Engineer: The target is a nucleoside 2-deoxyribosyltransferase-like protein from Flavobacteriaceae.

Target sequence: MIYTSTNKLPKKEKGKEYFFLAGSIDYHLQSNWRQEIINKTGSSVHFFDPTRIDHNELSNFKMKEHIKWELDALHISDKIILNFLPNAKSPISLVELGMYVSTSKLIVICPNEFYQSRYIKVLCNKHKTSIFNTINQAVQYLSENYETYN

Starting nanobody: QVQLQESGGGLVQAGGSLRLSCAASGSITRFFNAGWYRQAPGKEREFVAGITPFGDTGYADSVKGRFTISRDNAKNTVYLQMNSLKPEDTAVYYCAVVRTAITFNELLERGEYDYWGQGTQVTVSS

A model of the two together, with the target as the first chain:
């Protein structure tokens, strides 16, 4: 199941994992990196997708509700997959990194081309947070831990 | 819990070769970073070589070109091939792993390793 900010947050199902898909949108590509992770992780997990088509058109009230939903979804998630895009600034993603880097639930994808990649690499290394260079590396890790048909 | 079993140490003459092995078992998948460290008497432990789950490697300058780190992910085993050994390579060699994967090889030397082997002695005579 994929939950967006227009949905009420679910009461989590026993025996199910909930992944928050954090990171910027690449508006220049038809490919969707969130959909790539969803398709390759299998049907055994639920997802929180914070993206909205109308994000830049929200009223102040609706923006506050959206932000509250995101913060609550981050809190209840079992894993946070945080993807940095090479050409984005990603200020909110950097805040989310700081909030969760010392937890056991953060998984970071950061290409070398991201302008803060050197800082993020050292930060993750210090906190023993898994950090991958590419989506494919992270997906291999996720597939082997959560596609678990053994 | 993760257990590390090191093997392959011993006495060798200068110019010779040894191959160290480190088998990881317990609550561990193939997604771990591994390193070899060494400690000579009266000295601090120093980084020798490290490897990511995806086969990227890093080496201390003192061993570049002589030592090769590798891994067999199916066996969760890490190897250190040591060639052209010198008396200065005499030390206890320790395997170290961390279950958190870092795919950037430049970070292997400063890795935060949680599990350490008991060490295996390597003695290089002249």
């Amino acid at each position: 199941m994929i939950y967006t900010s227009t949905n009420k947050l679910p009461k989590k199902e026993k025996g199910k994992e909930y992944f928050f898909l954090a990171g910027s949108i690449d508006y220049h590509l038809q490919s969707n990196w969130r959909q790539e992770i969803i398709n390759k992780t299998g049907s055994s997990v639920h997802f929180f997708d914070p993206t909205r088509i109308d994000h830049n058109e929200l009223s102040n009230f609706k923006m506050k509700e959206h932000i509250k939903w995101e913060l609550d979804a981050l809190h209840i998630s079992d894993k946070i997959i945080l993807n940095f895009l090479p050409n984005a600034k990603s200020p909110i993603s950097l805040v989310e990194l700081g909030m969760y880097v010392s937890t056991s639930k953060l998984i970071v994808i950061c290409p070398n081309e991201f302008y803060q990649s050197r800082y993020i690499k050292v930060l993750c290394n210090k906190h023993k947070t898994s950090i991958f260079n590419t989506i494919n590396q992270a997906v291999q890790y996720l597939s082997e831990n959560y596609e678990t048909y053994n | 819990q993760v257990q590390l079993q090191e093997s392959g140490g011993g006495l060798v003459q200068a110019g010779g070769s040894l191959r160290l092995s480190c088998a990881a078992s317990g609550s561990i998948t193939r997604f771990f970073n591994a390193g070899w460290y060494r400690q000579a008497p009266g000295k601090e432990r120093e980084f020798v070589a490290g490897i990511t789950p995806f086969g990227d490697t890093g080496y201390a300058d003192s061993v570049k070109g002589r030592f090769t780190i590798s891994r067999d992910n199916a066996k969760n085993t890490v190897y250190l091939q040591m060639n052209s050994l010198k008396p200065e390579d005499t030390a206890v060699y320790y395997c170290a792993v961390v279950r958190t994967a870092i795919t950037f090889n430049e970070l292997l030397e400063r890795g935060e390793y949680d599990y350490w082997g008991q060490g295996t002695q390597v003695t290089v005579s002249s």

Analyst: All structures and outcomes here come from computational predictions of the interface, not from measurements.

Engineer: Numbering each chain sequentially, what do F54H and T103L do to the nanobody?

Analyst: Phe54 and Thr103 both rest against target Phe132 and Gln137, and Thr103 hydrogen-bonds to the target's Asn133 backbone. Predicted binding is much weaker, with no reliable pose. Histidine is more polar and leucine lacks a hydroxyl, so either could be responsible.

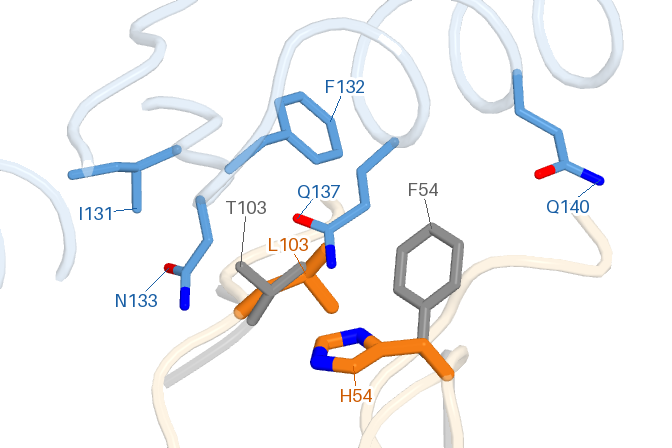
F54H and T103L near target Phe132, Asn133 and Gln137, with old side chains gray, new ones orange and target residues blue. Only one of the repeated predictions is pictured each time, with dashes for its possible hydrogen bonds; a bond that most other predictions lack is treated as absent in the text.

Engineer: What about T29S, in CDR1?

Analyst: Thr29 only grazes target Asn145. The mutation is predicted to be very harmful, leaving the binding mode uncertain. So faint a contact doesn't explain why losing a methyl group costs this much.

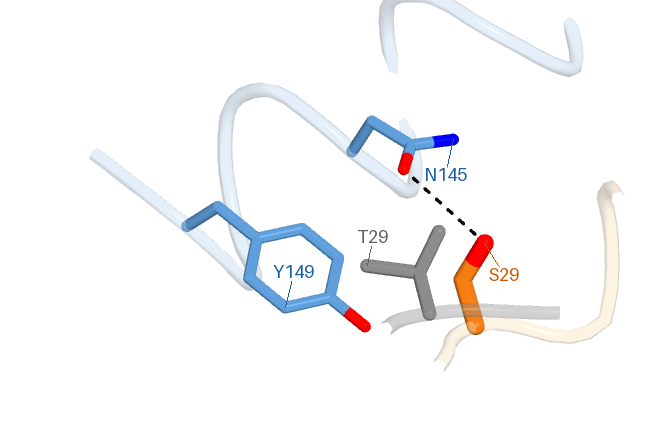
T29S beside target Asn145 and Tyr149.

Engineer: And A101L with D114W, in CDR3?

Analyst: Ala101 touches target Phe132, and its backbone hydrogen-bonds to Ser130 and Ile131. Binder Asp114 forms a salt bridge with target Lys128. The pair is predicted to destabilize the complex severely, and no dependable pose emerges. Leucine may crowd the backbone pairing, while tryptophan removes a complementary charge.

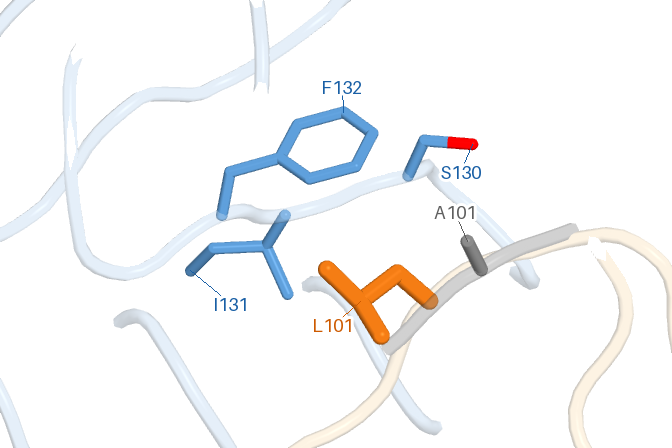
A101L laid onto the parent's pose, by target Ser130, Ile131 and Phe132.

Engineer: How do L107Y and G111I fare?

Analyst: In CDR3, Leu107 lies against Lys121 and Asn125 on a target helix, and binder Gly111 brushes that asparagine. Predicted binding is stronger, so this mutant becomes the parent. Tyr107 contacts target Val122 and hydrogen-bonds to Asn125, which the binder's Ile111 still hardly reaches. Elsewhere, binder Thr29 gains a hydrogen bond to target Asn145, and binder Phe104 adds contacts with target Asn112 and Phe132. Tyrosine plausibly suits this partly polar helix, though neither mutation is isolated.

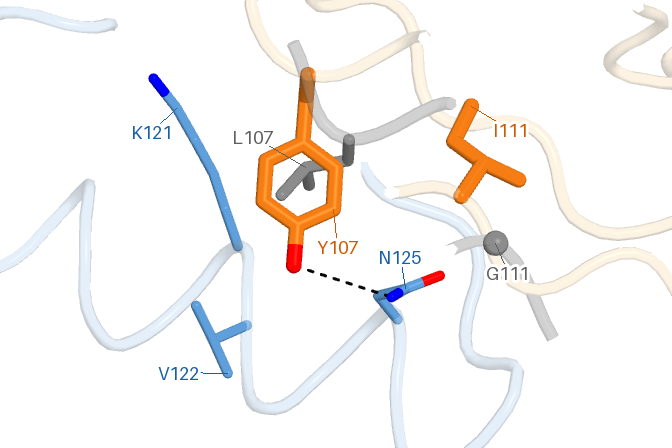
L107Y and G111I with target Lys121, Val122 and Asn125.

Engineer: What happens with T29S and F104S?

Analyst: Thr29 bonds to target Asn145 and touches Tyr149. In CDR3, Phe104 nestles among target Asn112, Lys121, Ile131, Phe132 and Asn133. This mutant has far weaker predicted binding. Ser29 holds no lasting contact, Ser104 merely skims target Lys121, and CDR3 loses backbone bonds to target Ser130 and Ile131. Removing the ring probably loosens the loop, but T29S may contribute.

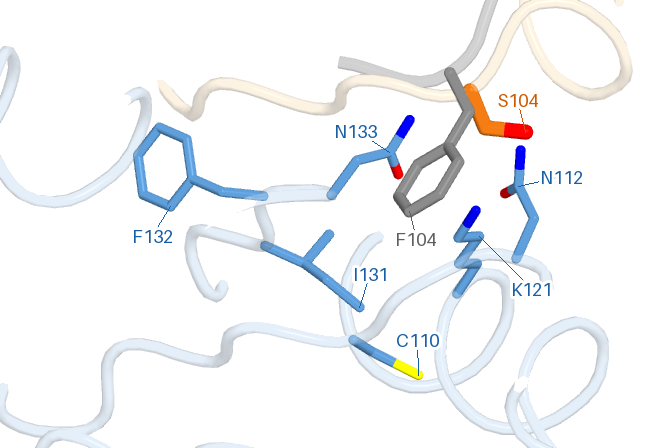
F104S among target Asn112, Lys121, Ile131, Phe132 and Asn133.

Engineer: And I102N alone?

Analyst: Ile102, in CDR3, leans on target Asn125 and Ile131. The change is predicted to be strongly destabilizing. Asn102 keeps only the Ile131 contact, and binder Phe104 loses target Asn112, Phe132 and Asn133. The hydrophobic isoleucine seems to help seat that ring.

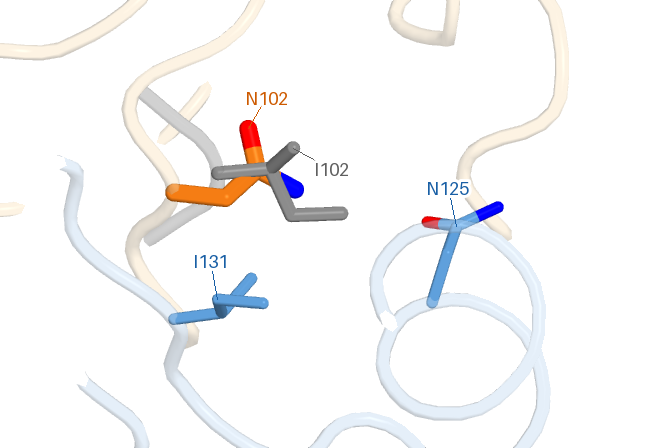
I102N next to target Asn125 and Ile131.

Engineer: Suppose T29S comes with F104N?

Analyst: The parent has Thr29 bonded to target Asn145, and Phe104 spanning the patch around target Ile131. Predicted binding is much weaker. Ser29 has no steady partner, Asn104 touches only target Lys121, and binder Thr103 loses its hydrogen bond to target Gln137. A small amide likely cannot replace the ring's surface, although the two mutations' effects aren't separated.

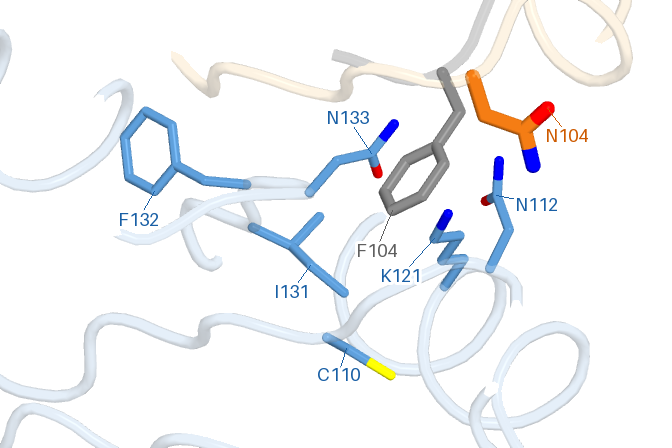
F104N with target Asn112, Lys121, Ile131 and Phe132.

Engineer: What do F31I and V98I do?

Analyst: Phe31, in CDR1, covers Gln140, Tyr141 and Glu144 on a target helix, while Val98, in CDR3, scarcely meets target Lys128. Together the mutations are predicted to be very harmful, and the nanobody cannot be placed reliably. Branched isoleucine may fit that helix less well than a flat ring, or V98I may disturb its own loop.

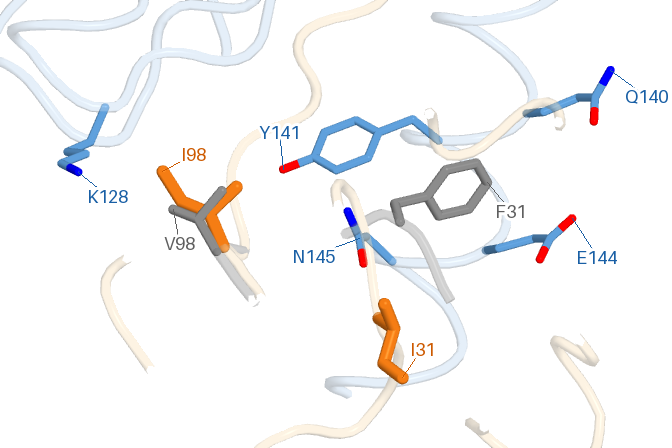
F31I and V98I laid onto the parent's pose, with target Lys128, Gln140, Tyr141 and Glu144.

Engineer: How about R30K with F31N?

Analyst: Arg30 hydrogen-bonds to target Gln140 and pairs with Glu144, on the helix that binder Phe31 covers. The complex is predicted to be greatly destabilized, with no trustworthy pose. Lysine keeps the charge but has fewer hydrogen-bonding options, and asparagine gives up aromatic packing. Either loss could matter.

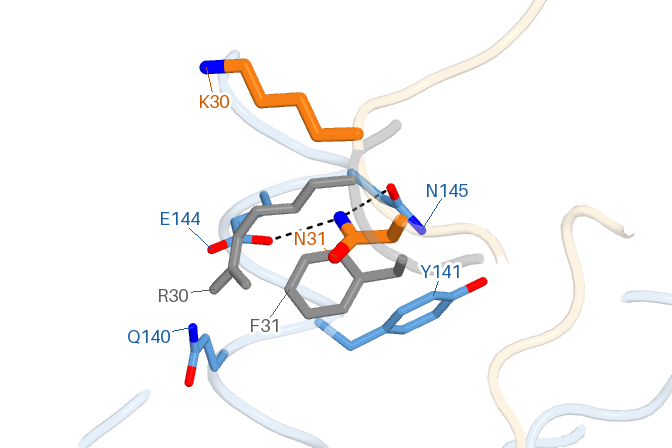
R30K and F31N beside target Gln140, Tyr141 and Glu144.

Engineer: What does Y107W do?

Analyst: Tyr107 sits against target Val122 and hydrogen-bonds to Asn125. With tryptophan, predicted binding is far weaker and the pose unresolved. The larger ring may not fit, or may fail to reproduce tyrosine's hydrogen bond.

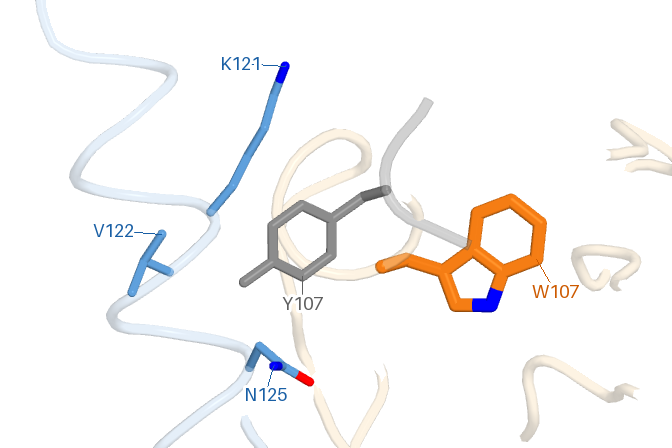
Y107W laid onto the parent's pose, by target Lys121, Val122 and Asn125.

Engineer: And F104L?

Analyst: Phe104 bridges target Asn112, Lys121 and the stretch from Ile131 to Asn133. This single mutation is predicted to be highly harmful. Leu104 retains only target Lys121, while binder Glu106 loses its salt bridge to that lysine and binder Thr29 its bond to target Asn145. Hydrophobicity alone appears insufficient without the ring's size and shape.

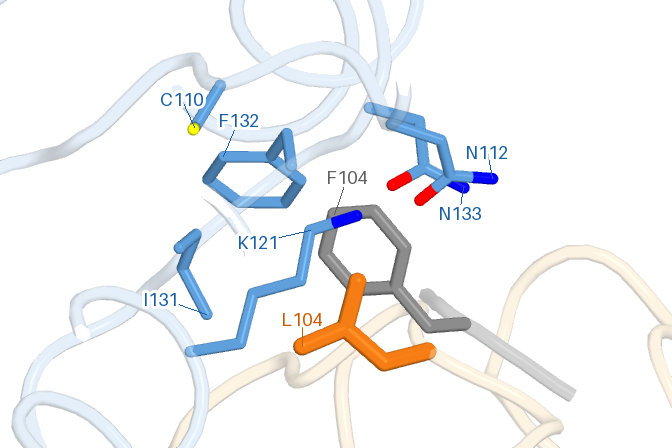
F104L amid target Asn112, Lys121, Ile131, Phe132 and Asn133.

Engineer: What follows from A101G plus Y107L?

Analyst: Ala101 lies along target Ser130 to Phe132, and Tyr107 engages target Val122 and Asn125. Much weaker binding is predicted, without a credible pose. Glycine might make the paired backbone too flexible, and leucine has no side-chain hydrogen bond to offer.

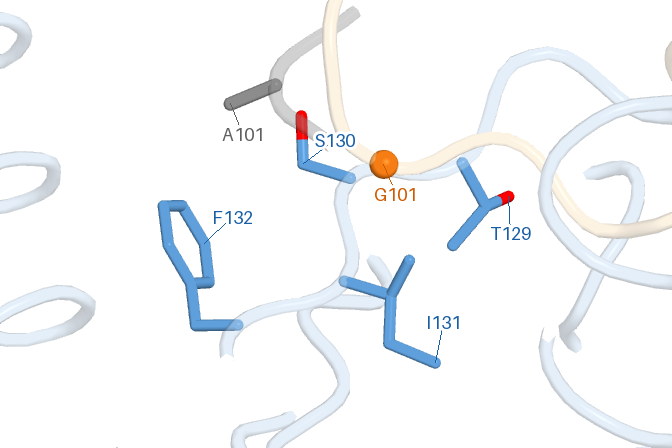
A101G laid onto the parent's pose, along target Thr129 to Phe132.

Engineer: And R30K together with D114N?

Analyst: Arg30 engages target Gln140 and Glu144, and Asp114 pairs with target Lys128. These mutations are predicted to destabilize the complex substantially. Lys30 keeps the salt bridge to target Glu144 but drops the Gln140 hydrogen bond, and neutral Asn114 simply rests on target Lys128. Either missing polar interaction could account for the decline.

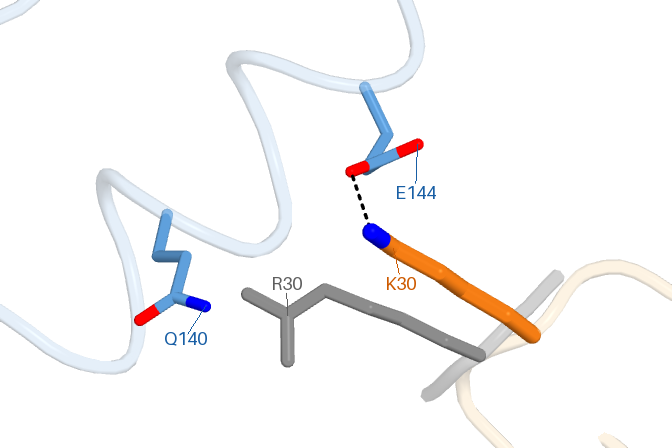
R30K facing target Gln140 and Glu144.

Engineer: How does T29N fare?

Analyst: Thr29 hydrogen-bonds to target Asn145 and lies against Tyr149. The mutation is predicted to be helpful, and it joins the parent. Asn29 keeps the hydrogen bond without the tyrosine contact. Its amide may offer better geometry, but no added contact explains the gain.

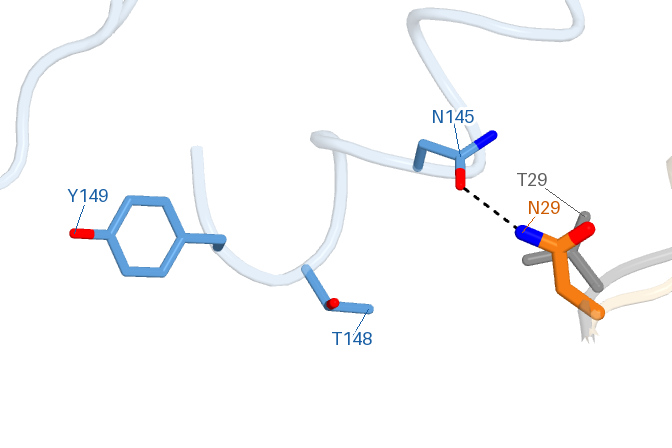
T29N near target Asn145, Thr148 and Tyr149.

Engineer: What about N29V?

Analyst: Asn29's contact is that hydrogen bond to target Asn145. Predicted binding becomes far weaker, and the pose is uncertain. Valine's side chain cannot make the bond. Since serine also fares badly, this position probably needs both polarity and a suitable shape.

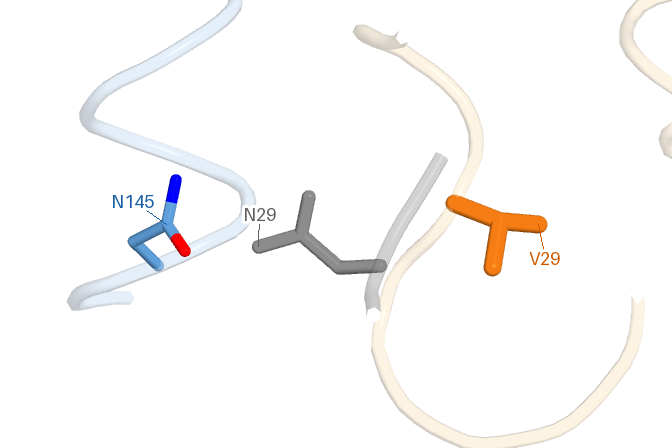
N29V beside target Asn145.

Engineer: And F31K?

Analyst: Phe31 presses on target Gln140, Tyr141 and Glu144. Lysine is predicted to be very harmful, leaving no reliable placement. A positive charge near the glutamate apparently cannot compensate for the lost ring.

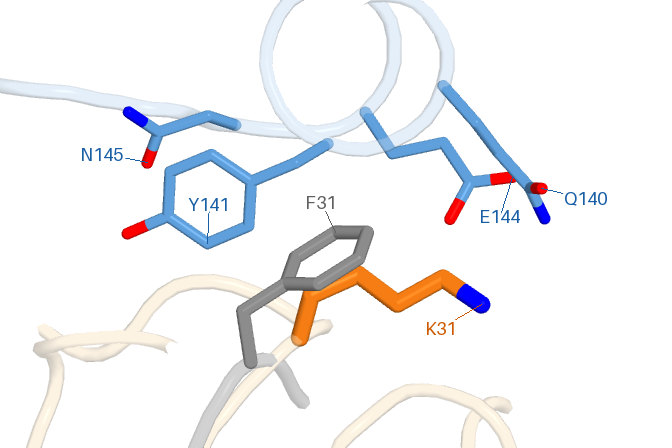
F31K with target Gln140, Tyr141 and Glu144.

Engineer: Which design is best overall?

Analyst: The one carrying T29N, L107Y and G111I. Its predicted binding is much stronger than the starting nanobody's, and its interface is modelled with confidence.

Its sequence: QVQLQESGGGLVQAGGSLRLSCAASGSINRFFNAGWYRQAPGKEREFVAGITPFGDTGYADSVKGRFTISRDNAKNTVYLQMNSLKPEDTAVYYCAVVRTAITFNEYLERIEYDYWGQGTQVTVSS

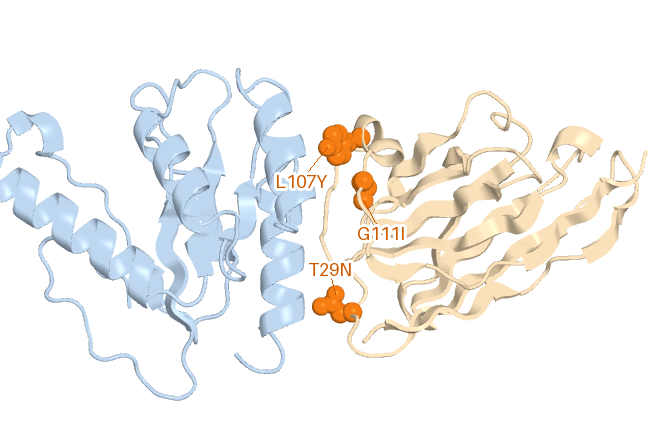
The whole final complex, with the target pale blue, the binder pale orange and the side chains changed by T29N, L107Y and G111I as orange spheres.

Engineer: What does this target want from a binder?

Analyst: The predictions favor a CDR3 whose backbone, at Ala101 and Thr103, hydrogen-bonds along target Ser130 to Asn133, with the binder's hydrophobic Ile102 and aromatic Phe104 packed alongside. On the target's helices, they favor the binder's Phe31 ring against target Tyr141, Tyr107 bonding to target Asn125, and Asn29 bonding to target Asn145.

The best design also keeps Phe54 on target Phe132, and salt bridges from binder Arg30, Glu106 and Asp114 to target Glu144, Lys121 and Lys128, respectively, though no mutant isolates their contributions.

The predictions argue against replacing the rings at binder positions 31 and 104, or placing asparagine at 102, tryptophan at 107, or serine or valine at 29. Even conservative substitutions can be costly here, which suggests that shape matters along with chemical class.